# Shaping a Minibinder Against a UspA Domain

The target is a UspA domain-containing protein from Paracoccaceae: MYSKIIVPVALGGTGVGRGLVERARALLDRGGAIVLVHVMEPLPPYLAATLPREQLAGRRRDVLRKLESLGAGAGKVSVDYDIREGNAPSKILAAAQDHAADLILIGSHVPGFSDYFLGSTAARVVRHAQCSVLVER

The starting binder has 71 residues: SKLEKRVKKEVKKVAKENDLEKSKKLLQKVAVIYLNLIENPESEEVSKLARRMFKIYDDFYKKVKELEASQ

Here is the predicted structure of the unmutated complex.
């Protein structure tokens, strides 16, 4: 059982995220917490300058709304939200350290037809984490 | 994908017209499509599409800047 579980979430396909949240609940100590982490893709400045202002301004808010929707499925479990921007493995590892997490629960990110390949984010997290990592298949 | 083919076709069409305002408007539309793809990465196929869409955006951005400089 774990006391603080980092759950990195890609915001497409909420079904994958719900499965990760359900798994985290099963592994969590009584009184423990889940931290839902999303790492936003950085936008090159010249592309960001092309976007309508309202879409750029709402970007973080839209992410939080999606995370809160996933966290609502955790029932009585304490859920925190952490939104970062940058290199996904680096920011996930930093979040685990900042929250003093004892588990990172990450999807294999093997979309499509092949289950033999570990996604590059998960592979880098497994390689560099200073706490336990569970890769959900 | 149907989306990628449609965007490429429209970019080629508008680029040939040498109309700066039409080109800027389409460039913005492509940027919005890219943003939606990276914020909704439902599968690896969508993630790959996002990377290809960024390539389309970047190539078109350069052409729009060349057109802008020529006027």
């Amino acid at each position: 059982m774990y006391s603080k579980i980092i759950v990195p979430v890609a915001l497409g396909g909420t079904g994958v995220g719900r499965g990760l949240v359900e798994r985290a609940r099963a592994l969590l100590d009584r009184g423990g917490a889940i931290v839902l982490v999303h790492v936003m893709e950085p936008l090159p400045p010249y592309l960001a300058a092309t976007l309508p202002r309202e879409q750029l301004a709402g970007r973080r808010r839209d992410v939080l709304r999606k995370l809160e929707s996933l966290g609502a499925g955790a029932g009585k479990v304490s859920v925190d939200y952490d939104i970062r921007e940058g290199n996904a493995p680096s920011k996930i590892l930093a979040a685990a350290q900042d929250h003093a997490a004892d588990l990172i629960l990450i999807g294999s990110h093997v979309p499509g037809f092949s289950d033999y390949f570990l996604g590059s984010t998960a592979a880098r997290v497994v390689r560099h984490a200073q706490c336990s990592v569970l890769v959900e298949r | 994908s149907k989306l990628e083919k449609r965007v490429k076709k429209e970019v080629k069409k508008v680029a040939k017209e040498n109309d700066l305002e039409k080109s800027k408007k389409l460039l913005q539309k492509v940027a919005v499509i890219y943003l939606n793809l990276i914020e909704n990465p439902e599968s690896e196929e969508v993630s790959k599409l996002a990377r290809r869409m960024f390539k389309i955006y970047d190539d078109f951005y350069k052409k729009v800047k060349e057109l802008e400089a020529s006027q």

Binder helices 2 and 3 meet a largely nonpolar patch formed by target L43, P44, Y46, L47, T50, L51 and P52. The end of helix 2 and the following loop reach the basic target residues R59 and K66 and a glycine-rich loop around target G12.

All structures and outcomes here are computed predictions, untested by experiment. Each candidate is made from the working design, the best so far. Residues belong to the binder unless labelled as the target's.

## 1. Y57→L/Y61→M

On helix 3, Y57 packs against target Y46, L47 and T50 and makes hydrogen bonds there, while Y61 rests on target Y46. Relative to the starting design, the mutations greatly weaken the predicted association. No reliable pose emerges. Aliphatic side chains may cover this patch less well than rings, though neither mutation is tested alone.

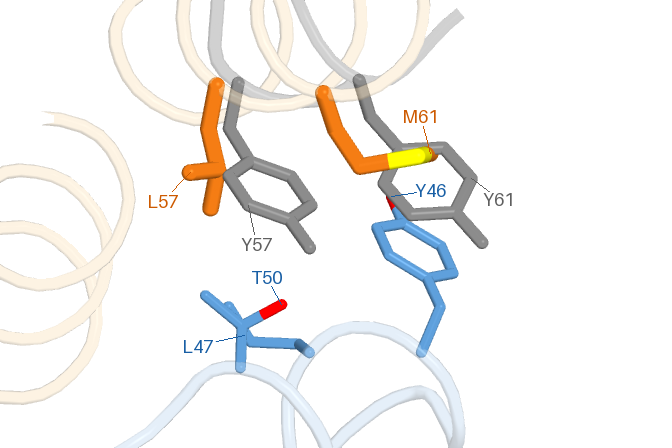
Y57→L/Y61→M beside target Y46, L47 and T50, with old side chains gray, new ones orange and target residues blue. These views use one predicted model apiece and draw its polar contacts as dashes; some don't hold up in repeat predictions, and the text doesn't count them.

## 2. Q28→Y/I38→H

On helix 2, Q28 hydrogen-bonds to the backbone of target T50, and I38 touches target E41. Modelled engagement wanes sharply. H38 gains a hydrogen bond to target E41, but Y28 keeps only a contact with target P52, and L27, A31 and V32 lose packing. The bulky ring may unseat the helix.

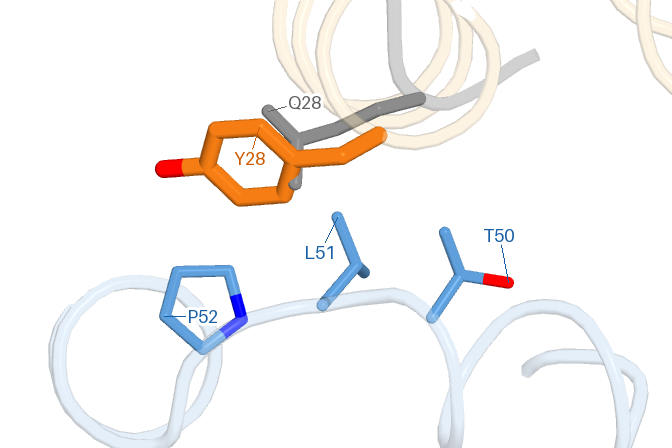
Q28→Y with target T50, L51 and P52.

## 3. L27→T/Y57→I

L27, on helix 2, lies against target T50, which Y57 also covers. With these mutations, predicted binding gets much worse. The binder cannot be placed confidently. Both replacements are smaller and β-branched, which could cost packing and helix stability together.

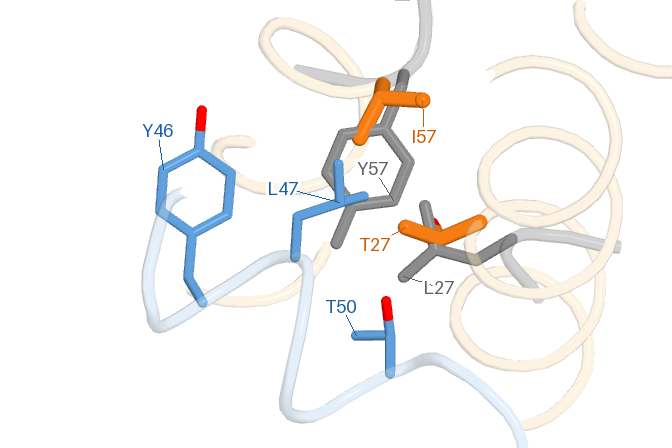
L27→T/Y57→I with target Y46, L47 and T50.

## 4. N40→D/Y61→W

Loop residue N40 hydrogen-bonds to target K66, and Y61 contacts target Y46. Computed engagement is comparable to that of the working design, which is retained. D40 forms a salt bridge with target K66 and W61 preserves the aromatic contact, while E42 leaves target G12. Gains and losses may cancel.

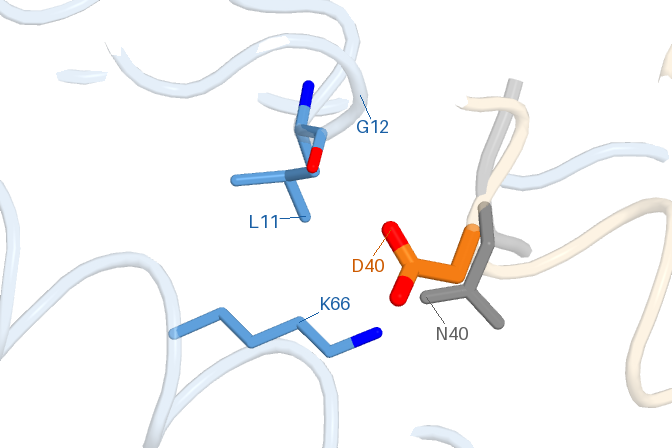
N40→D with target L11, G12 and K66.

## 5. A31→S/E39→R

On helix 2, A31 nestles among target L47, T50 and L51, and E39 forms a salt bridge with target R59. The pair severely weakens the predicted association. The complex has no dependable pose. Either mutation could be responsible: serine brings a hydroxyl into nonpolar surroundings, and arginine would face another positive charge.

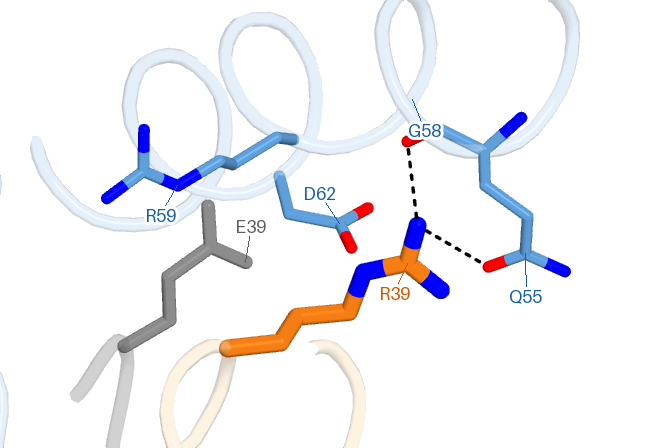
E39→R with target Q55, G58, R59 and D62.

## 6. P41→E/E42→D

In the binder loop, P41 touches target A10 and E42 touches target G12. Predicted engagement intensifies, and this candidate becomes the working design. D42 keeps the glycine contact, while binder E41 sits near the like-charged target E41. These contacts do not explain the gain, although removing proline may let the loop settle differently.

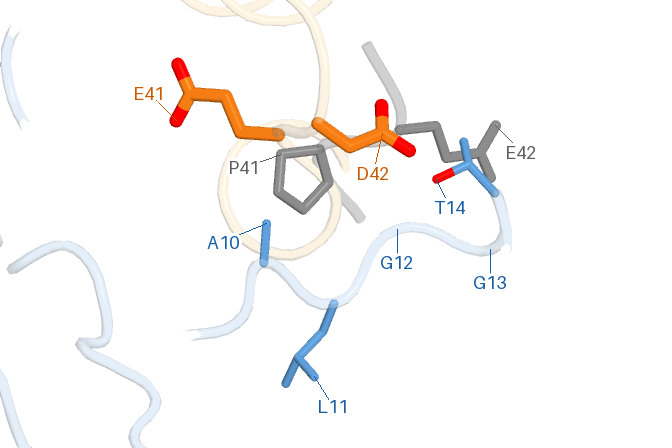
P41→E/E42→D with the target loop from A10 to T14.

## 7. E39→N/N40→S

E39 pairs with target R59, while N40 now only grazes target L11, G12 and K66. Here, expected binding gets worse. Both new side chains merely brush the target, and the salt bridge disappears, which suggests that the negative charge at position 39 is useful.

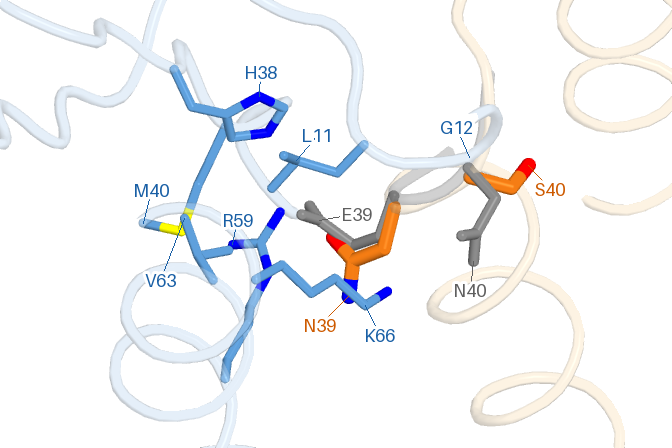
E39→N/N40→S with target L11, G12, R59 and K66.

## 8. E39→D/E44→L

E39 holds its salt bridge to target R59, and loop residue E44 lies on target V110. The predicted effect is a large improvement in engagement, and both mutations are carried forward.

D39 retains the salt bridge and adds a hydrogen bond from its backbone to target K66. D42 gains packing on target A10 and hydrogen bonds to the backbone of target G12 and T14, whereas L44 scarcely reaches target P111. The shorter acid may draw the loop closer, but the two mutations' contributions cannot be separated.

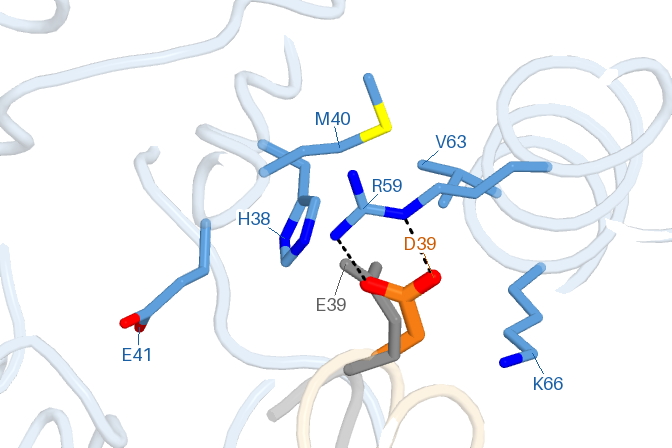
E39→D with target R59, V63 and K66.

## 9. E41→R/F54→T

Binder E41 shares a backbone hydrogen bond with target L11 and lies near target E41. F54, on helix 3, covers target P44 and L47. The mutations markedly weaken the modelled association. R41 forms a salt bridge with target E41 and touches target F117, but T54 makes no lasting contact, and Q28, A31 and D39 lose interactions. The new charge pair apparently cannot repay these losses.

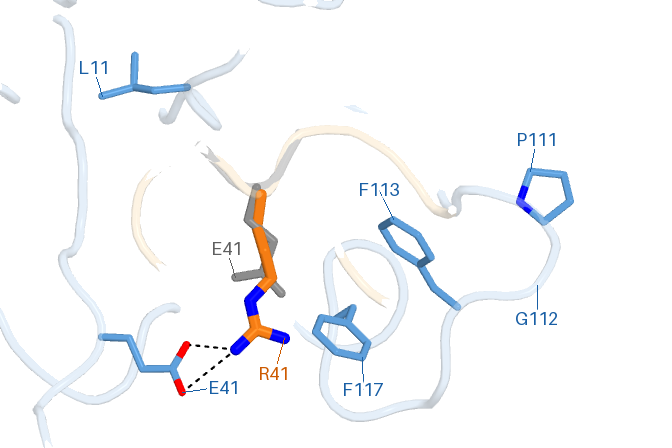
E41→R with target L11, E41 and F117.

## 10. Q28→N/R51→K

Q28 packs on target T50 and P52 and bonds to the former's backbone; R51, on helix 3, has no stable partner. Computed engagement wanes. K51 is equally unengaged, while N28 hardly reaches target T50, and L27 and A31 lose that residue too. Asparagine, one methylene shorter, probably cannot span the gap.

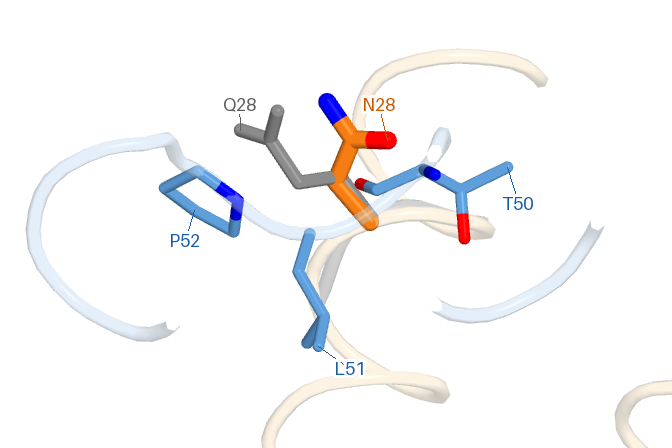
Q28→N with target T50, L51 and P52.

## 11. L44→P/F54→R

L44 skims target P111, and F54 rests on target P44 and L47. Predicted binding stays about where it was, so the working design stands. Binder P44 makes no steady contact, but R54 packs on target P44 and hydrogen-bonds to target Y46. Arginine's long side chain may substitute for the ring in a way that threonine cannot.

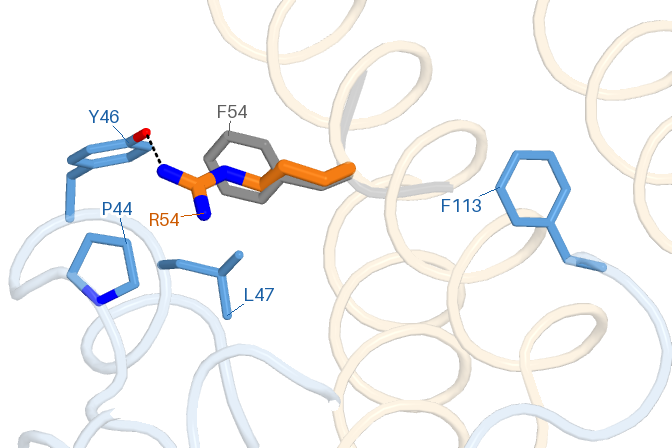
F54→R with target P44, Y46, L47 and F113.

## 12. E41→D/R51→E

Binder E41 bonds through its backbone to target L11, while R51 lacks a regular contact. The modelled effect is greatly reduced engagement. E51 finds no partner, D41 shifts onto target G12, and D42 loses contacts with target G12, G13 and T14. Disturbed pairing between the two loops is a plausible cause, though the charge reversal may also contribute.

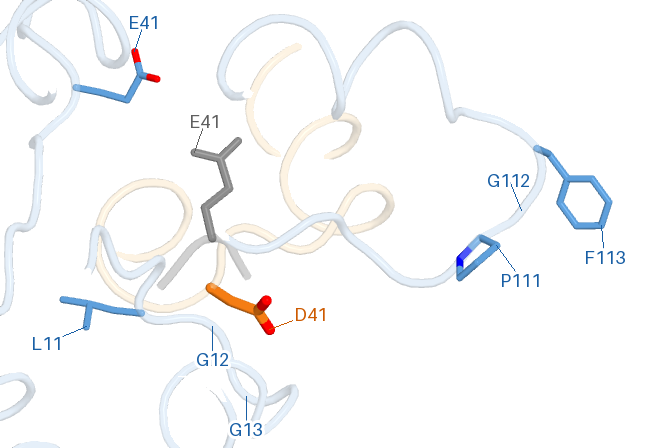
E41→D with target L11, G12, G13 and E41.

## 13. V32→S/R51→I

V32, on helix 2, sits against target P52 and Q55, and R51 has no firm contact. The mutations leave the predicted association essentially unaltered and are not kept. S32 and N36 hydrogen-bond to target Q55, I51 grazes target F113, and D39 loses its bond to target K66. Polar contacts seem able to replace packing here.

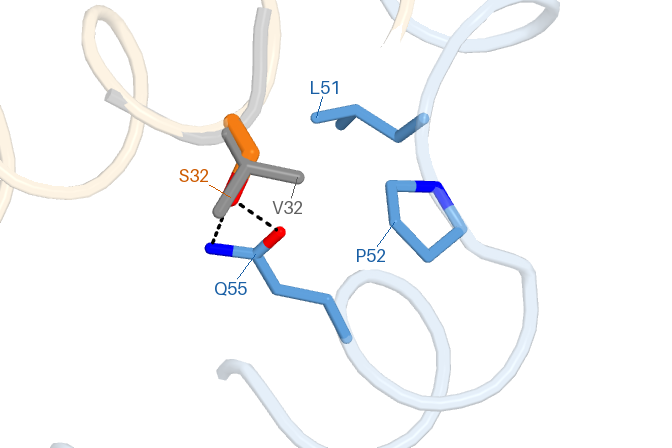
V32→S with target L51, P52 and Q55.

## 14. D39→M/N40→L

D39 pairs with target R59, and both D39 and N40 hydrogen-bond to target K66. Expected engagement falls steeply. M39 packs against target L11, R59 and V63, and L40 makes a backbone bond to target G12, but the original polar links vanish and D42 loses contacts. Nonpolar packing appears a poor substitute beside these basic residues.

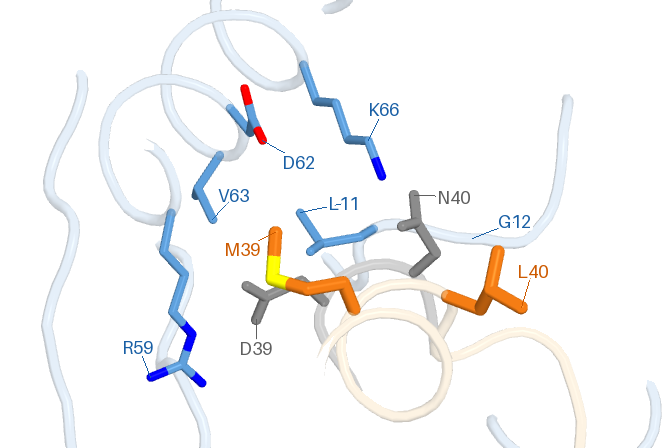
D39→M/N40→L with target L11, G12, R59, V63 and K66.

## 15. V46→I/Y57→F

Loop residue V46 has no consistent contact. Y57 packs on target Y46, L47 and T50, hydrogen-bonding to target T50 and the backbone of target Y46. With this pair, predicted binding gets better, and the candidate becomes the working design.

F57 keeps the packing without the hydrogen bonds, suggesting that the ring matters more than the hydroxyl. I46 reaches target E41, L44 gains target P8 and V9, and binder E41 moves away from target E41 to bond with the backbone of target G12, although D42 gives up some contacts. The gain may come from this reseated loop as much as from helix 3.

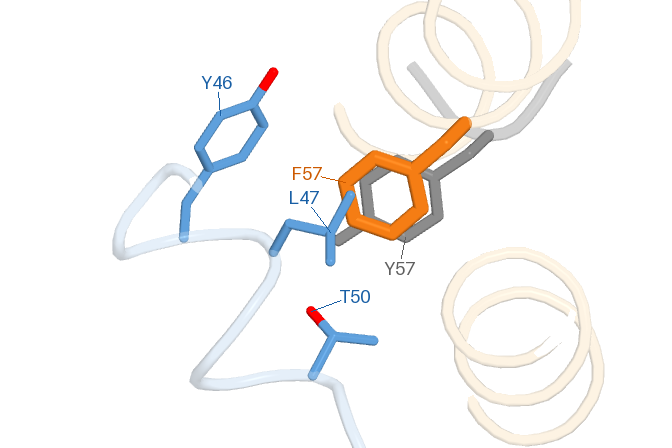
Y57→F with target Y46, L47 and T50.

## 16. A31→L/F57→N

A31 and F57 both press on target L47 and T50, from neighbouring helices. Computed engagement is drastically reduced relative to the working design. No trustworthy pose is found. Crowding at position 31 and loss of the ring at position 57 are both plausible causes.

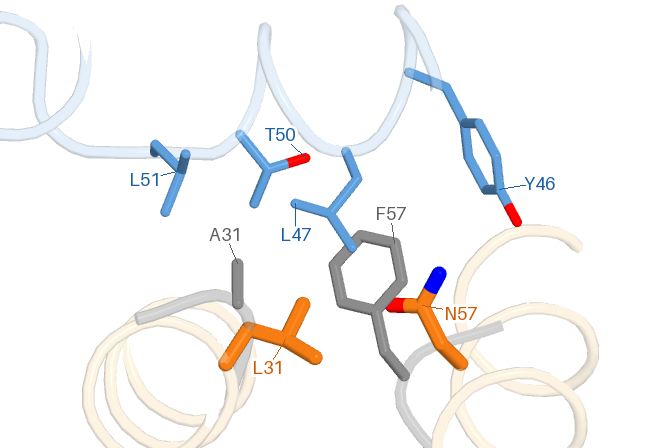
A31→L/F57→N laid onto the earlier design's pose, with target Y46, L47, T50 and L51.

## 17. A31→L/D58→N

A31 fits among target L47, T50 and L51, while D58, on helix 3, hydrogen-bonds to target Y46. The mutations greatly weaken the predicted association. L31 touches target L43 in place of L47, Q28 and V32 lose target P52, and N58 disengages. Leucine may wedge helix 2 away, with the missing hydrogen bond a possible further cost.

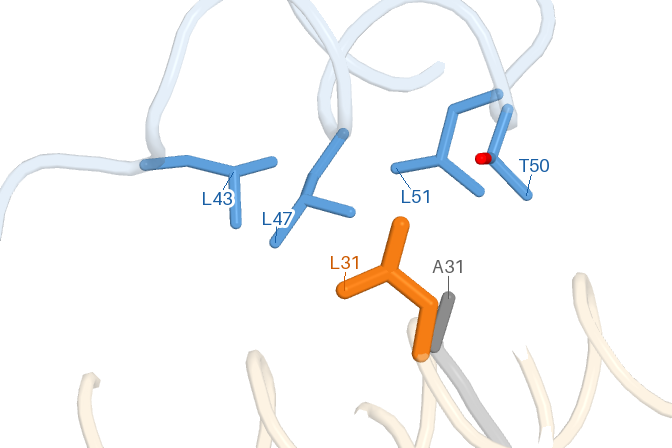
A31→L with target L43, L47, T50 and L51.

## 18. D39→N/D42→T

D39 links target R59 and K66, and D42 rests on target T14. Modelled engagement wanes sharply. N39 makes only glancing contacts, T42 moves to target G12, and L44 leaves target P8, V9 and A10. Because asparagine closely matches aspartate in size, lost charge is a likely factor, though T42 may share the blame.

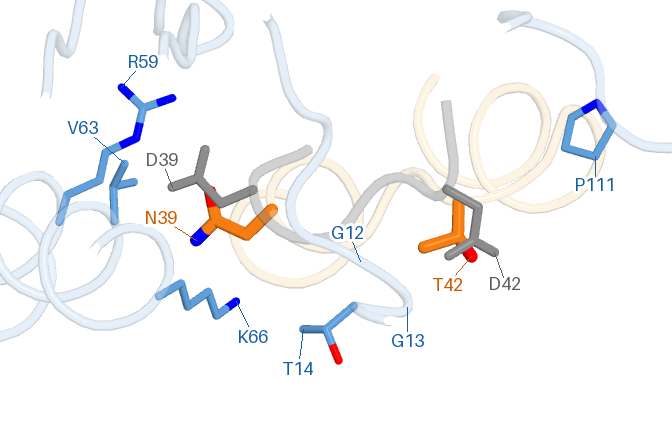
D39→N/D42→T with target G12, T14, R59 and K66.

## 19. L35→Q/E41→Y

L35, on helix 2, lies among target L43, L51 and R59, and binder E41 shares a backbone bond with target G12. Here, predicted binding gets far worse. Q35 keeps those neighbours and hydrogen-bonds to target Q55, while Y41 meets target E41 and P111. However, D39 loses target K66, and L44 loses target P8 and V9. Burying an amide and displacing the loop may outweigh the added contacts.

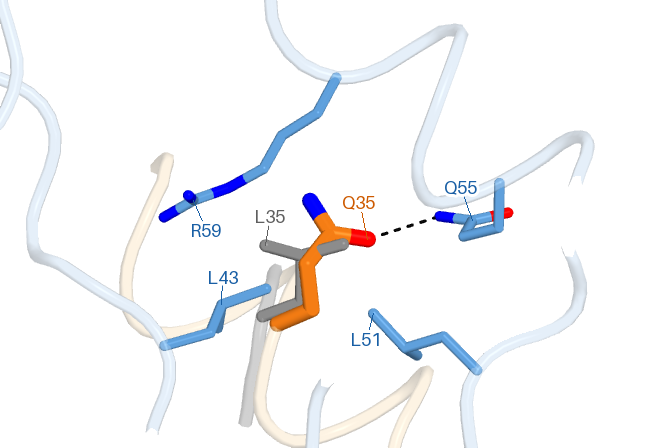
L35→Q with target L43, L51, Q55 and R59.

## The resulting design and the target's preferences

The best design is candidate 15, which carries E39→D/P41→E/E42→D/E44→L/V46→I/Y57→F and is predicted to bind far better than the start.

Its sequence is: SKLEKRVKKEVKKVAKENDLEKSKKLLQKVAVIYLNLIDNEDSLEISKLARRMFKIFDDFYKKVKELEASQ

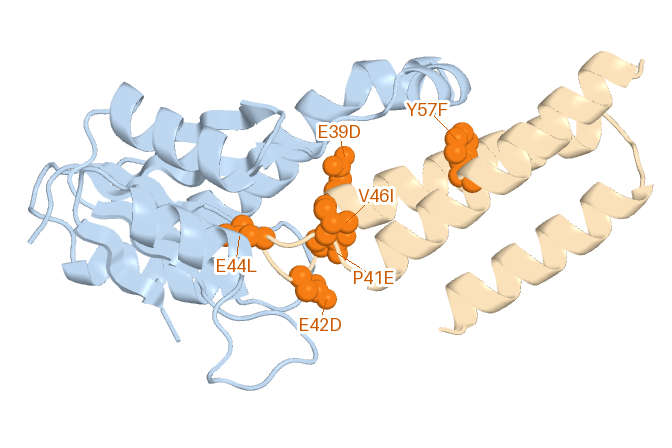
The final complex, with the target pale blue, the binder pale orange and side chains that differ from the start as orange spheres.

Because the mutations come in pairs, preferences at single positions are inferences. Against the patch from target L43 to P52, the predictions favor an aromatic ring at position 57, a small alanine at 31, leucine at 35, and a glutamine at 28 long enough to reach the target backbone. Positions 32, 54 and 61 appear more tolerant, accepting serine, arginine and tryptophan respectively, each of which maintains contact.

Beside target R59 and K66, the predictions favor an acid at position 39, with aspartate in the best design. In the favored loop, E41 and D42 lie along target G12 and T14, nonpolar L44 packs on target P8, V9, A10, I106 and T121, the unmutated E45 hydrogen-bonds to target S120 and T121, and I46 touches target E41.

The predictions argue against removing the ring at 57, making 31 larger or polar, and neutralizing or reversing the charge at 39. They also discourage adding a salt bridge or hydrogen bond at the expense of the contacts that seat the helices and loop.